Student: The binder covers a largely helical surface of UPF0178 protein AWM68_16165, from Bacillaceae, where leucines lie among charged and polar side chains.

The target sequence is: MEKLIGNVFVDADACPVVIKEEINKFSKKFNFEPIFVTSYAHASSTDQPGRWILVDASPEEVDLYIHNHSKQNDLVVTQDHALASLLLSKGVYVITPRGKQFQENEMERVLHERYMSAKARRSGKHSKGPAKFKKEDTERFCTVFCEILSNVEGK

The starting minibinder, 81 residues long, is: SEEEEELMYRLVRVVFKIFRRDELTPDVRDELEEVYRRLRELLSPSLRRLLEEFYDDLVVKGDMGQAEIAMFRFMRRYFRE

Co-folded model of the target and the binder:
């Protein structure tokens, strides 16, 4: 099978092990080598197959590496909204570990909603924190990830 | 230009420091001020106005959320041109 997706980068510091495992399974099916980017603070978790890039421990260093090395038609796995918005500006596909694909035409709304949630937390209003990562999240990720890889294939 | 590319790299780095950390510390603000001042002079009028909207939202109004949206608009225009 021939695909149009370029490189696949993974923001590995915020990515559950089960999601990394699923990415590696898909890498064999779709014939790509995932590029896992992690900081030195988390390097002990790097026993997964694939290519691993270690960056300095500051939170933004993973984001900066992925932004600087990704290009149009690459696919990036991250939950960080700032990285997602800049990647979408470059024509990069972006999906979260929970299976949400960010879309350029919805990104302003997504950023606004993130800001309103953060503002509510700082004001002391009780808001629901992130739910624990569940099996259903893995299933959704796999479905959407596979759809992205399949839908750009052969187009 | 080489200067513009360097300033854009520095801007992106500052943007990640601000929005990944959800704060604007004095050292990051100083870097932003230098990049902003120099980059404004190199950009087209339309890109300059978008960058100025980002700066106004972030530094003048202190509105992190609007600033992030303004930066998205700036980057989207920048990469289309």
């Amino acid at each position: 099978m021939e695909k149009l997706i370029g490189n696949v980068f993974v923001d590995a510091d915020a990515c559950p092990v089960v999601i990394k495992e699923e990415i590696n399974k898909f890498s064999k099916k779709f014939n790509f080598e995932p590029i896992f980017v992690t900081s030195y603070a988390h390097a002990s978790s790097t026993d997964q197959p694939g290519r691993w890039i270690l960056v300095d421990a500051s939170p933004e260093e993973v984001d900066l590496y992925i932004h600087n090395h990704s290009k149009q038609n690459d696919l990036v796995v991250t939950q960080d909204h700032a990285l997602a918005s800049l990647l979408l500006s470059k024509g990069v596909y972006v999906i979260t570990p929970r299976g949400k694909q960010f879309q350029e035409n919805e990104m302003e709304r997504v950023l606004h909603e993130r800001y309103m949630s953060a503002k509510a937390r700082r004001s002391g209003k009780h808001s629901k924190g992130p739910a624990k990562f569940k099996k259903e999240d893995t299933e959704r990720f796999c479905t959407v990830f596979c759809e992205i890889l399949s839908n750009v294939e052969g187009k | 230009s080489e200067e513009e590319e360097e300033l854009m790299y520095r801007l992106v780095r500052v943007v990640f420091k601000i929005f990944r950390r959800d704060e604007l510390t004095p050292d990051v603000r100083d870097e932003l001020e230098e990049v902003y001042r120099r980059l404004r002079e190199l950009l087209s009028p339309s890109l300059r106005r978008l960058l100025e909207e980002f700066y106004d939202d972030l530094v003048v109004k202190g509105d992190m959320g609007q600033a992030e949206i303004a930066m998205f608009r700036f980057m989207r225009r920048y990469f289309r041109e």

Tutor: It meets that surface through helices 1 and 4 and a loop. All structures and outcomes here are computed, not measured, and may be mistaken. Each design edits the current lead, the best binder so far.

Student: Binder Phe72, on helix 4, touches target Ser85, Met107, Glu108 and Leu111. What does Phe72Leu do?

Tutor: The modelled interface deteriorates sharply. Leucine reaches the same residues, but probably fills the space less fully than the ring.

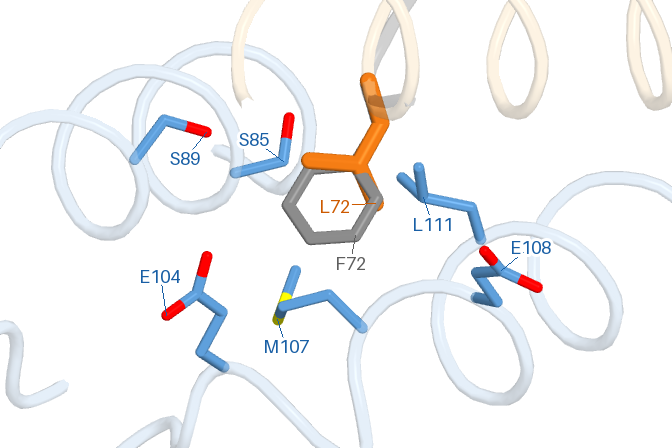
Phe72Leu, with the old side chain gray, the new orange, and target residues, including Met107 and Leu111, blue. Each close-up shows one of several predicted models, with close polar atoms joined by dashes; the text follows the consensus of the predictions, so the two can differ.

Student: Binder Phe16, on helix 1, lies against target Glu60, Asp63, Leu64, His67, Leu83 and Leu86, while helix 4's Arg76 touches target Glu104. What about Phe16Asp with Arg76Ser?

Tutor: That scores far below the current lead. No reliable binding arrangement emerges. Burying a charge among leucines and acids may be costly, but either edit could contribute.

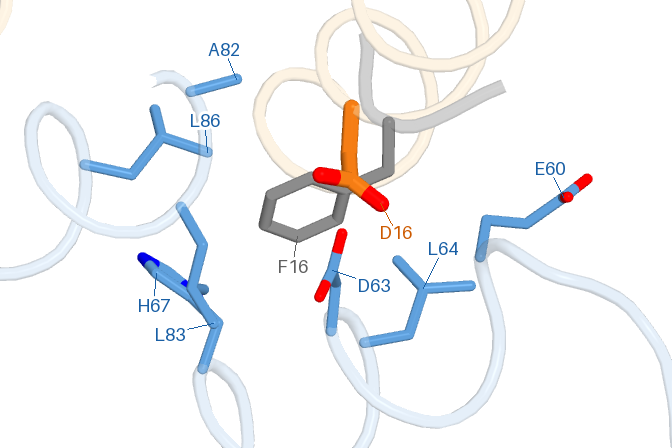
Phe16Asp beside target Asp63, Leu64 and Leu86.

Student: Helix 1's Arg20 touches target Pro59 and forms salt bridges with Asp63 and Asp80. How does Arg20Phe fare?

Tutor: It scores below the current lead. The ring keeps the proline contact but cannot pair with the aspartates, which likely explains the loss.

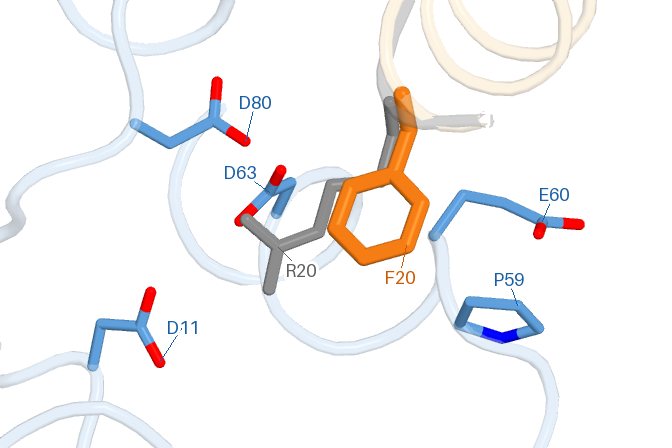
Arg20Phe near target Pro59, Asp63 and Asp80.

Student: And Phe72Gln, replacing the ring beside target Met107 and Leu111?

Tutor: The modelled interface deteriorates greatly. Glutamine retains only target Ser85 and Met107; its polar amide seems ill suited to this partly greasy site.

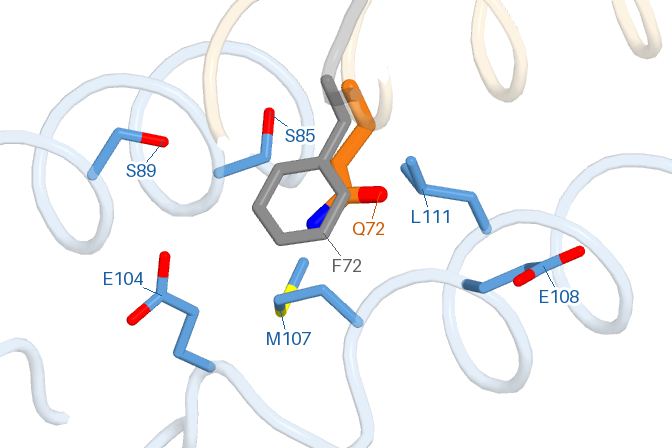
Phe72Gln with target Ser85, Met107 and Leu111.

Student: What does Phe16Ser do where the ring meets the target's leucines?

Tutor: It scores far below the current lead. Serine only grazes target Glu60, Asp63 and Leu86, presumably leaving a gap.

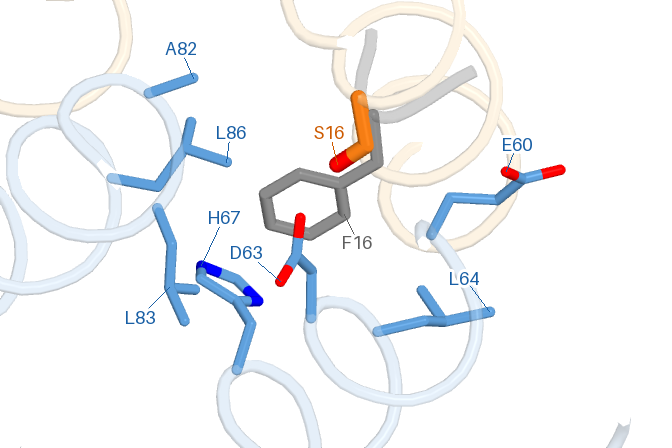
Phe16Ser amid target Glu60, Asp63 and Leu86.

Student: Helix 1's Tyr9 rests on target Leu64 and Asn68. What follows from Tyr9Arg?

Tutor: The design scores about level, so the edit is not kept. Arginine finds no lasting partner, suggesting that the tyrosine's contacts add little.

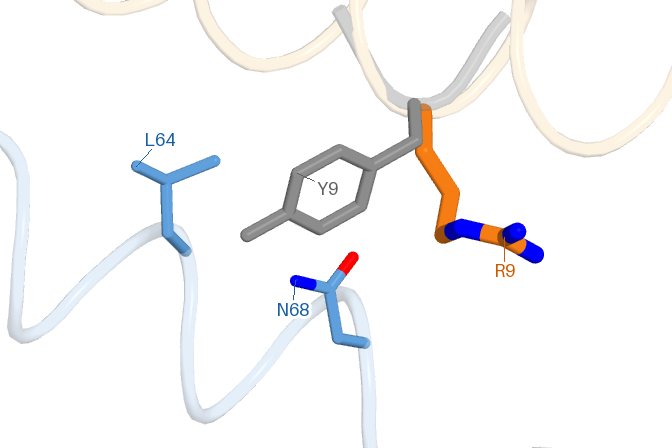
Tyr9Arg near target Leu64 and Asn68.

Student: Suppose Tyr9Phe, beside target Leu64 and Asn68, comes with Arg73Trp, at helix 4's salt bridge to target Glu108?

Tutor: The modelled interface deteriorates. Phenylalanine keeps the tyrosine's contacts, while tryptophan touches Glu108 without pairing charges. The missing bridge is a plausible cause, though neither edit is isolated.

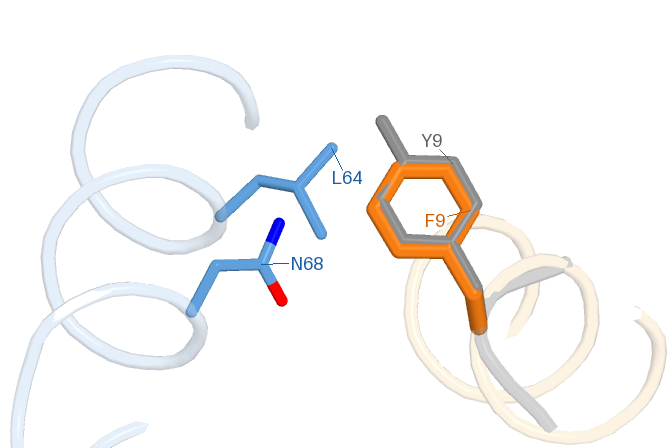
Tyr9Phe beside target Leu64 and Asn68.

Student: Helix 1's Arg21 pairs with target Glu60. What about Arg21Glu plus Phe16Tyr, at the ring among the leucines?

Tutor: Together they score far below the current lead. Tyrosine hydrogen-bonds to target Asp63 and Asp80 but leaves His67, and binder Glu21 has no stable partner. Charge repulsion or burial of the hydroxyl could be responsible.

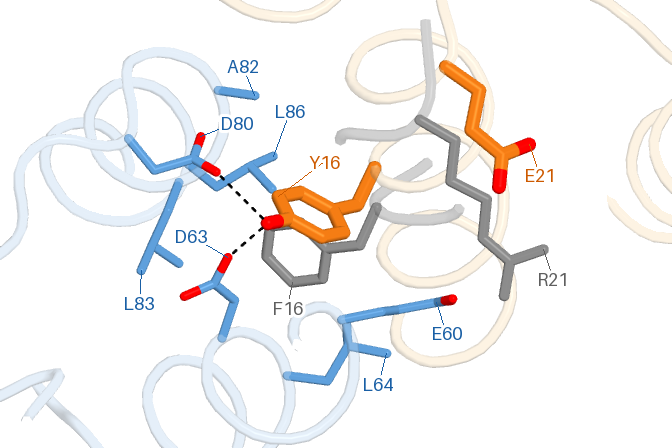
Phe16Tyr and Arg21Glu with target Glu60, Asp63 and Asp80.

Student: How about Phe72Asn, where the ring spans target Ser85, Met107, Glu108 and Leu111?

Tutor: The modelled interface deteriorates severely. Asparagine hydrogen-bonds to Ser85 and touches Leu111, apparently a poor trade for broad aromatic packing.

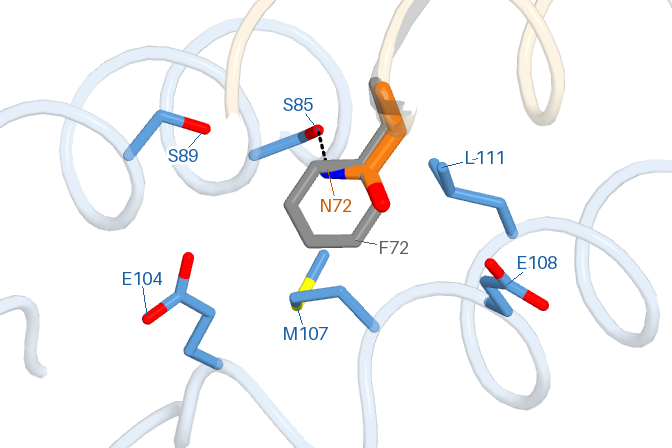
Phe72Asn near target Ser85 and Leu111.

Student: Helix 4's Met75 leans on target Leu86. What happens with Met75Leu?

Tutor: It scores far below the current lead. Leucine still meets Leu86, and binder Tyr9 loses target Asn68, but these contacts don't explain so large a drop.

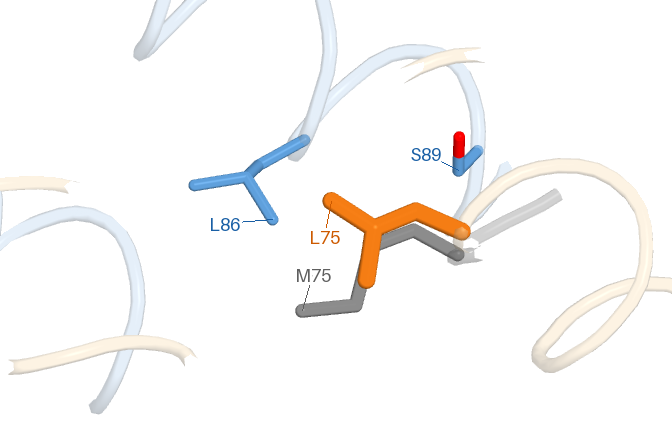
Met75Leu beside target Leu86 and Ser89.

Student: In the binder's loop, Asp22 forms a salt bridge with target Arg122. And Asp22Gln?

Tutor: The modelled interface deteriorates steeply. Neutral glutamine holds no lasting contact, so the negative charge probably matters.

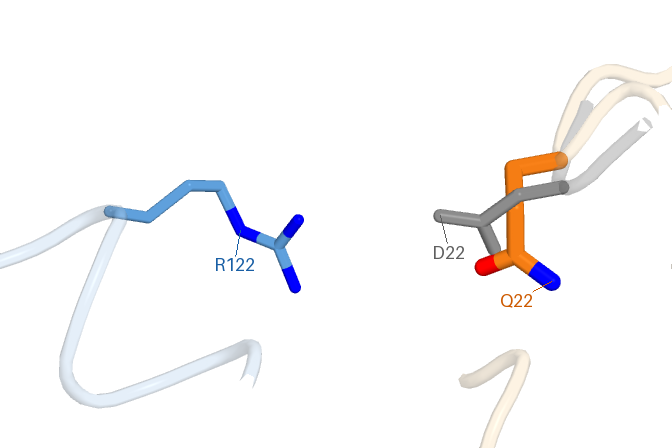
Asp22Gln with target Arg122.

Student: Helix 4's Phe79 lies against target Ser89 and Lys90. What does Phe79Asn do?

Tutor: The modelled interface improves, and this becomes the current lead. Asparagine keeps both neighbours and hydrogen-bonds to Ser89's side chain and backbone. An amide seems to suit this polar spot, even though binder Phe72 loses target Leu111 and binder Met75 loses target Leu86.

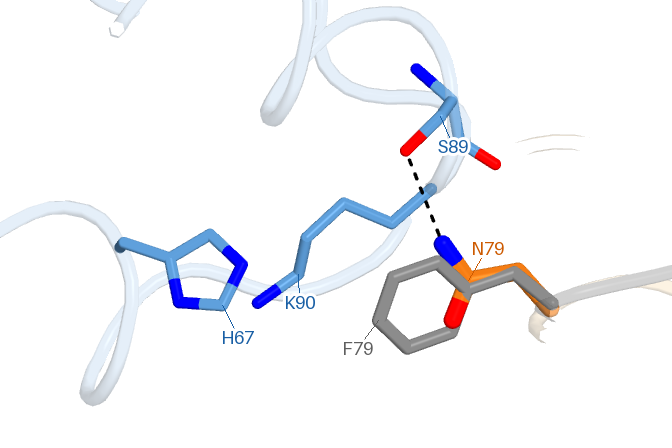
Phe79Asn beside target Ser89 and Lys90.

Student: With binder Asn79 in place, Tyr9 still touches target Leu64 and Asn68. How does Tyr9Arg fare now?

Tutor: The design scores much the same, and tyrosine stays. Arginine again settles on nothing, so those contacts look dispensable.

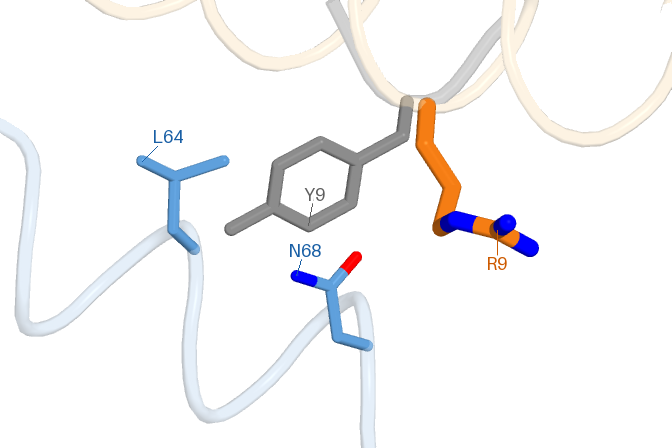
Tyr9Arg with target Leu64 and Asn68.

Student: What if Phe16Tyr, beside target His67 and the leucines, accompanies Arg73Ser, at the bridge to target Glu108?

Tutor: That scores far below the current lead. Tyrosine keeps the ring's contacts and hydrogen-bonds to His67, while serine loses Glu108. The lost bridge, the added hydroxyl or both may be at fault.

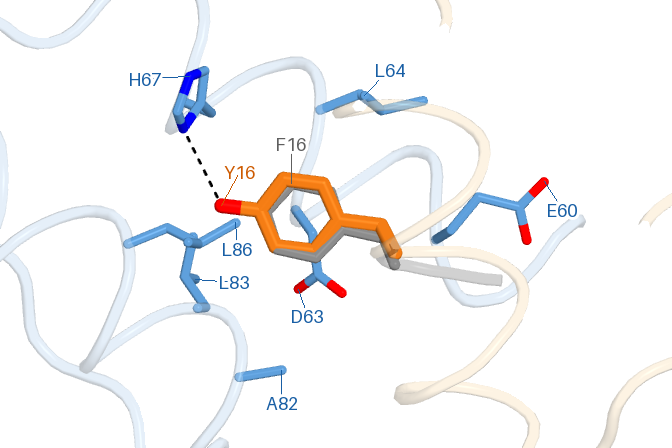
Phe16Tyr among target His67, Leu83 and Leu86.

Student: Binder Asp22 pairs with target Arg122, and binder Asn79 hydrogen-bonds to target Ser89 and touches Lys90. What comes of Asp22Lys with Asn79Asp?

Tutor: The modelled interface deteriorates drastically. The binder cannot be placed with any certainty, so its new contacts are unknown. Lysine may repel the target's arginine, which would fit the result for Asp22Gln, but the new charge at binder position 79 could also contribute.

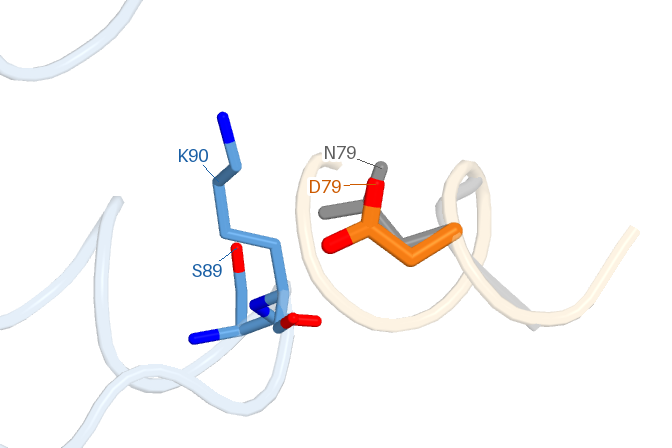
Asn79Asp, laid onto the earlier design's pose, beside target Ser89 and Lys90.

Student: Binder Phe72 now touches target Ser85, Glu104, Met107 and Glu108. What about Phe72Met with Tyr9Thr, beside target Leu64 and Asn68?

Tutor: The pair scores below the current lead. Methionine keeps the ring's neighbours except Glu104, and threonine makes no consistent contact. Losing the Phe72 ring would fit the earlier designs, but threonine may share the blame.

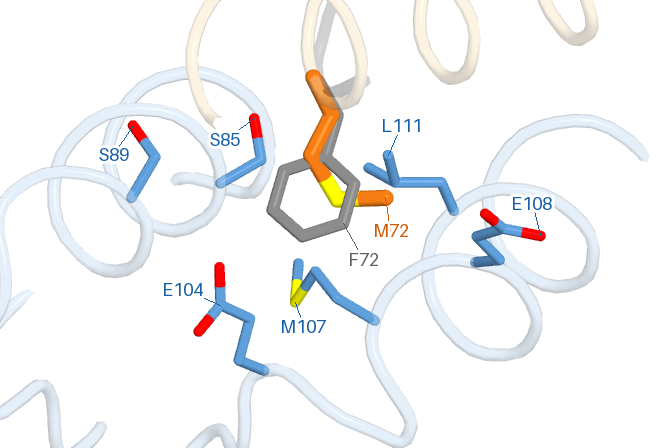
Phe72Met among target Ser85, Glu104, Met107 and Glu108.

Student: What does Asp22Glu do, at the loop's salt bridge to target Arg122?

Tutor: The modelled interface holds about steady, and the current lead keeps its aspartate. The longer glutamate pairs with target Arg114 instead, apparently trading one salt bridge for another of similar worth.

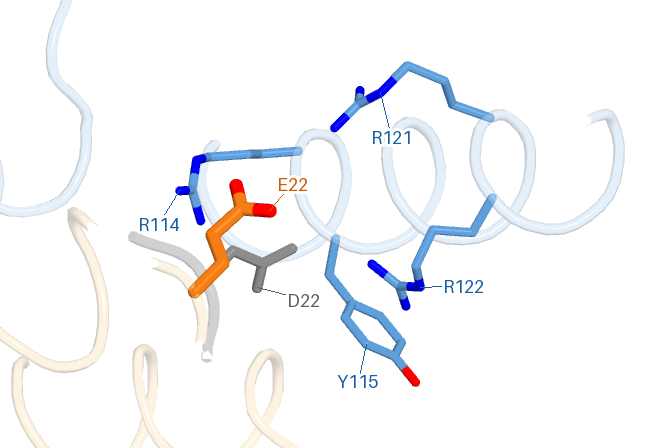
Asp22Glu near target Arg114, Arg121 and Arg122.

Student: Helix 4's Glu68 touches target Leu111 and pairs with Arg114. What if Glu68Ala is combined with Asp22Glu, at the bridge to target Arg122?

Tutor: That scores above the current lead and replaces it, so both edits are kept. Binder Glu22 bridges to target Arg114 and Arg121, and the small alanine sits against target Leu111 and Tyr115. Binder Phe19 also comes to rest on target Ala82 and Tyr115, and binder Arg20 gains a salt bridge with target Asp11.

Since Asp22Glu alone changes little, Glu68Ala seems to make the difference, at least in this pairing. Removing the long acid may leave Arg114 to the loop and let the binder settle closer to Tyr115.

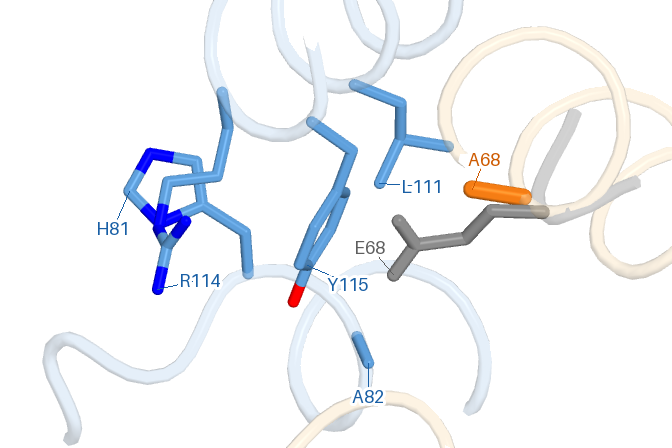
Glu68Ala beside target Leu111, Arg114 and Tyr115.

Student: Which design is best overall?

Tutor: The one carrying Asp22Glu, Glu68Ala and Phe79Asn. It scores far above the starting binder, and its interface is predicted with confidence.

Its sequence is: SEEEEELMYRLVRVVFKIFRREELTPDVRDELEEVYRRLRELLSPSLRRLLEEFYDDLVVKGDMGQAAIAMFRFMRRYNRE

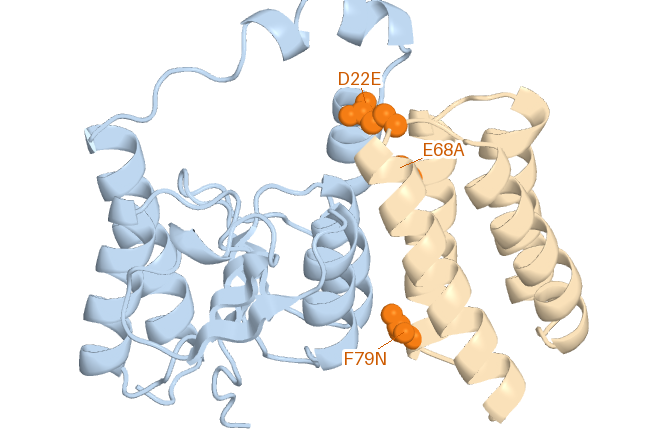
The whole final complex, with the target pale blue, the binder pale orange, and the side chains from Asp22Glu, Glu68Ala and Phe79Asn as orange spheres.

Student: So what does this target want from a binder?

Tutor: The predictions favor two phenylalanine anchors: binder Phe16 among target Leu64, Leu83 and Leu86, and binder Phe72 against target Met107 and Leu111. They also prefer methionine to leucine at binder position 75.

Around those anchors, they favor matching the target's charged and polar groups. That means arginine at binder position 20 for the target's aspartates, an acid at 22 for its arginines, and asparagine at 79 for its Ser89. Alanine is favored at 68 when glutamate occupies 22. Binder Arg21 and Arg73 look worth keeping opposite the target's glutamates, though that rests on paired edits, while position 9 tolerates arginine.

The predictions argue against shrinking either anchor or making it polar, and against removing the charge at binder position 20 or 22. A new hydrogen bond seems to pay beside target Ser89, but not at the price of an anchor's packing.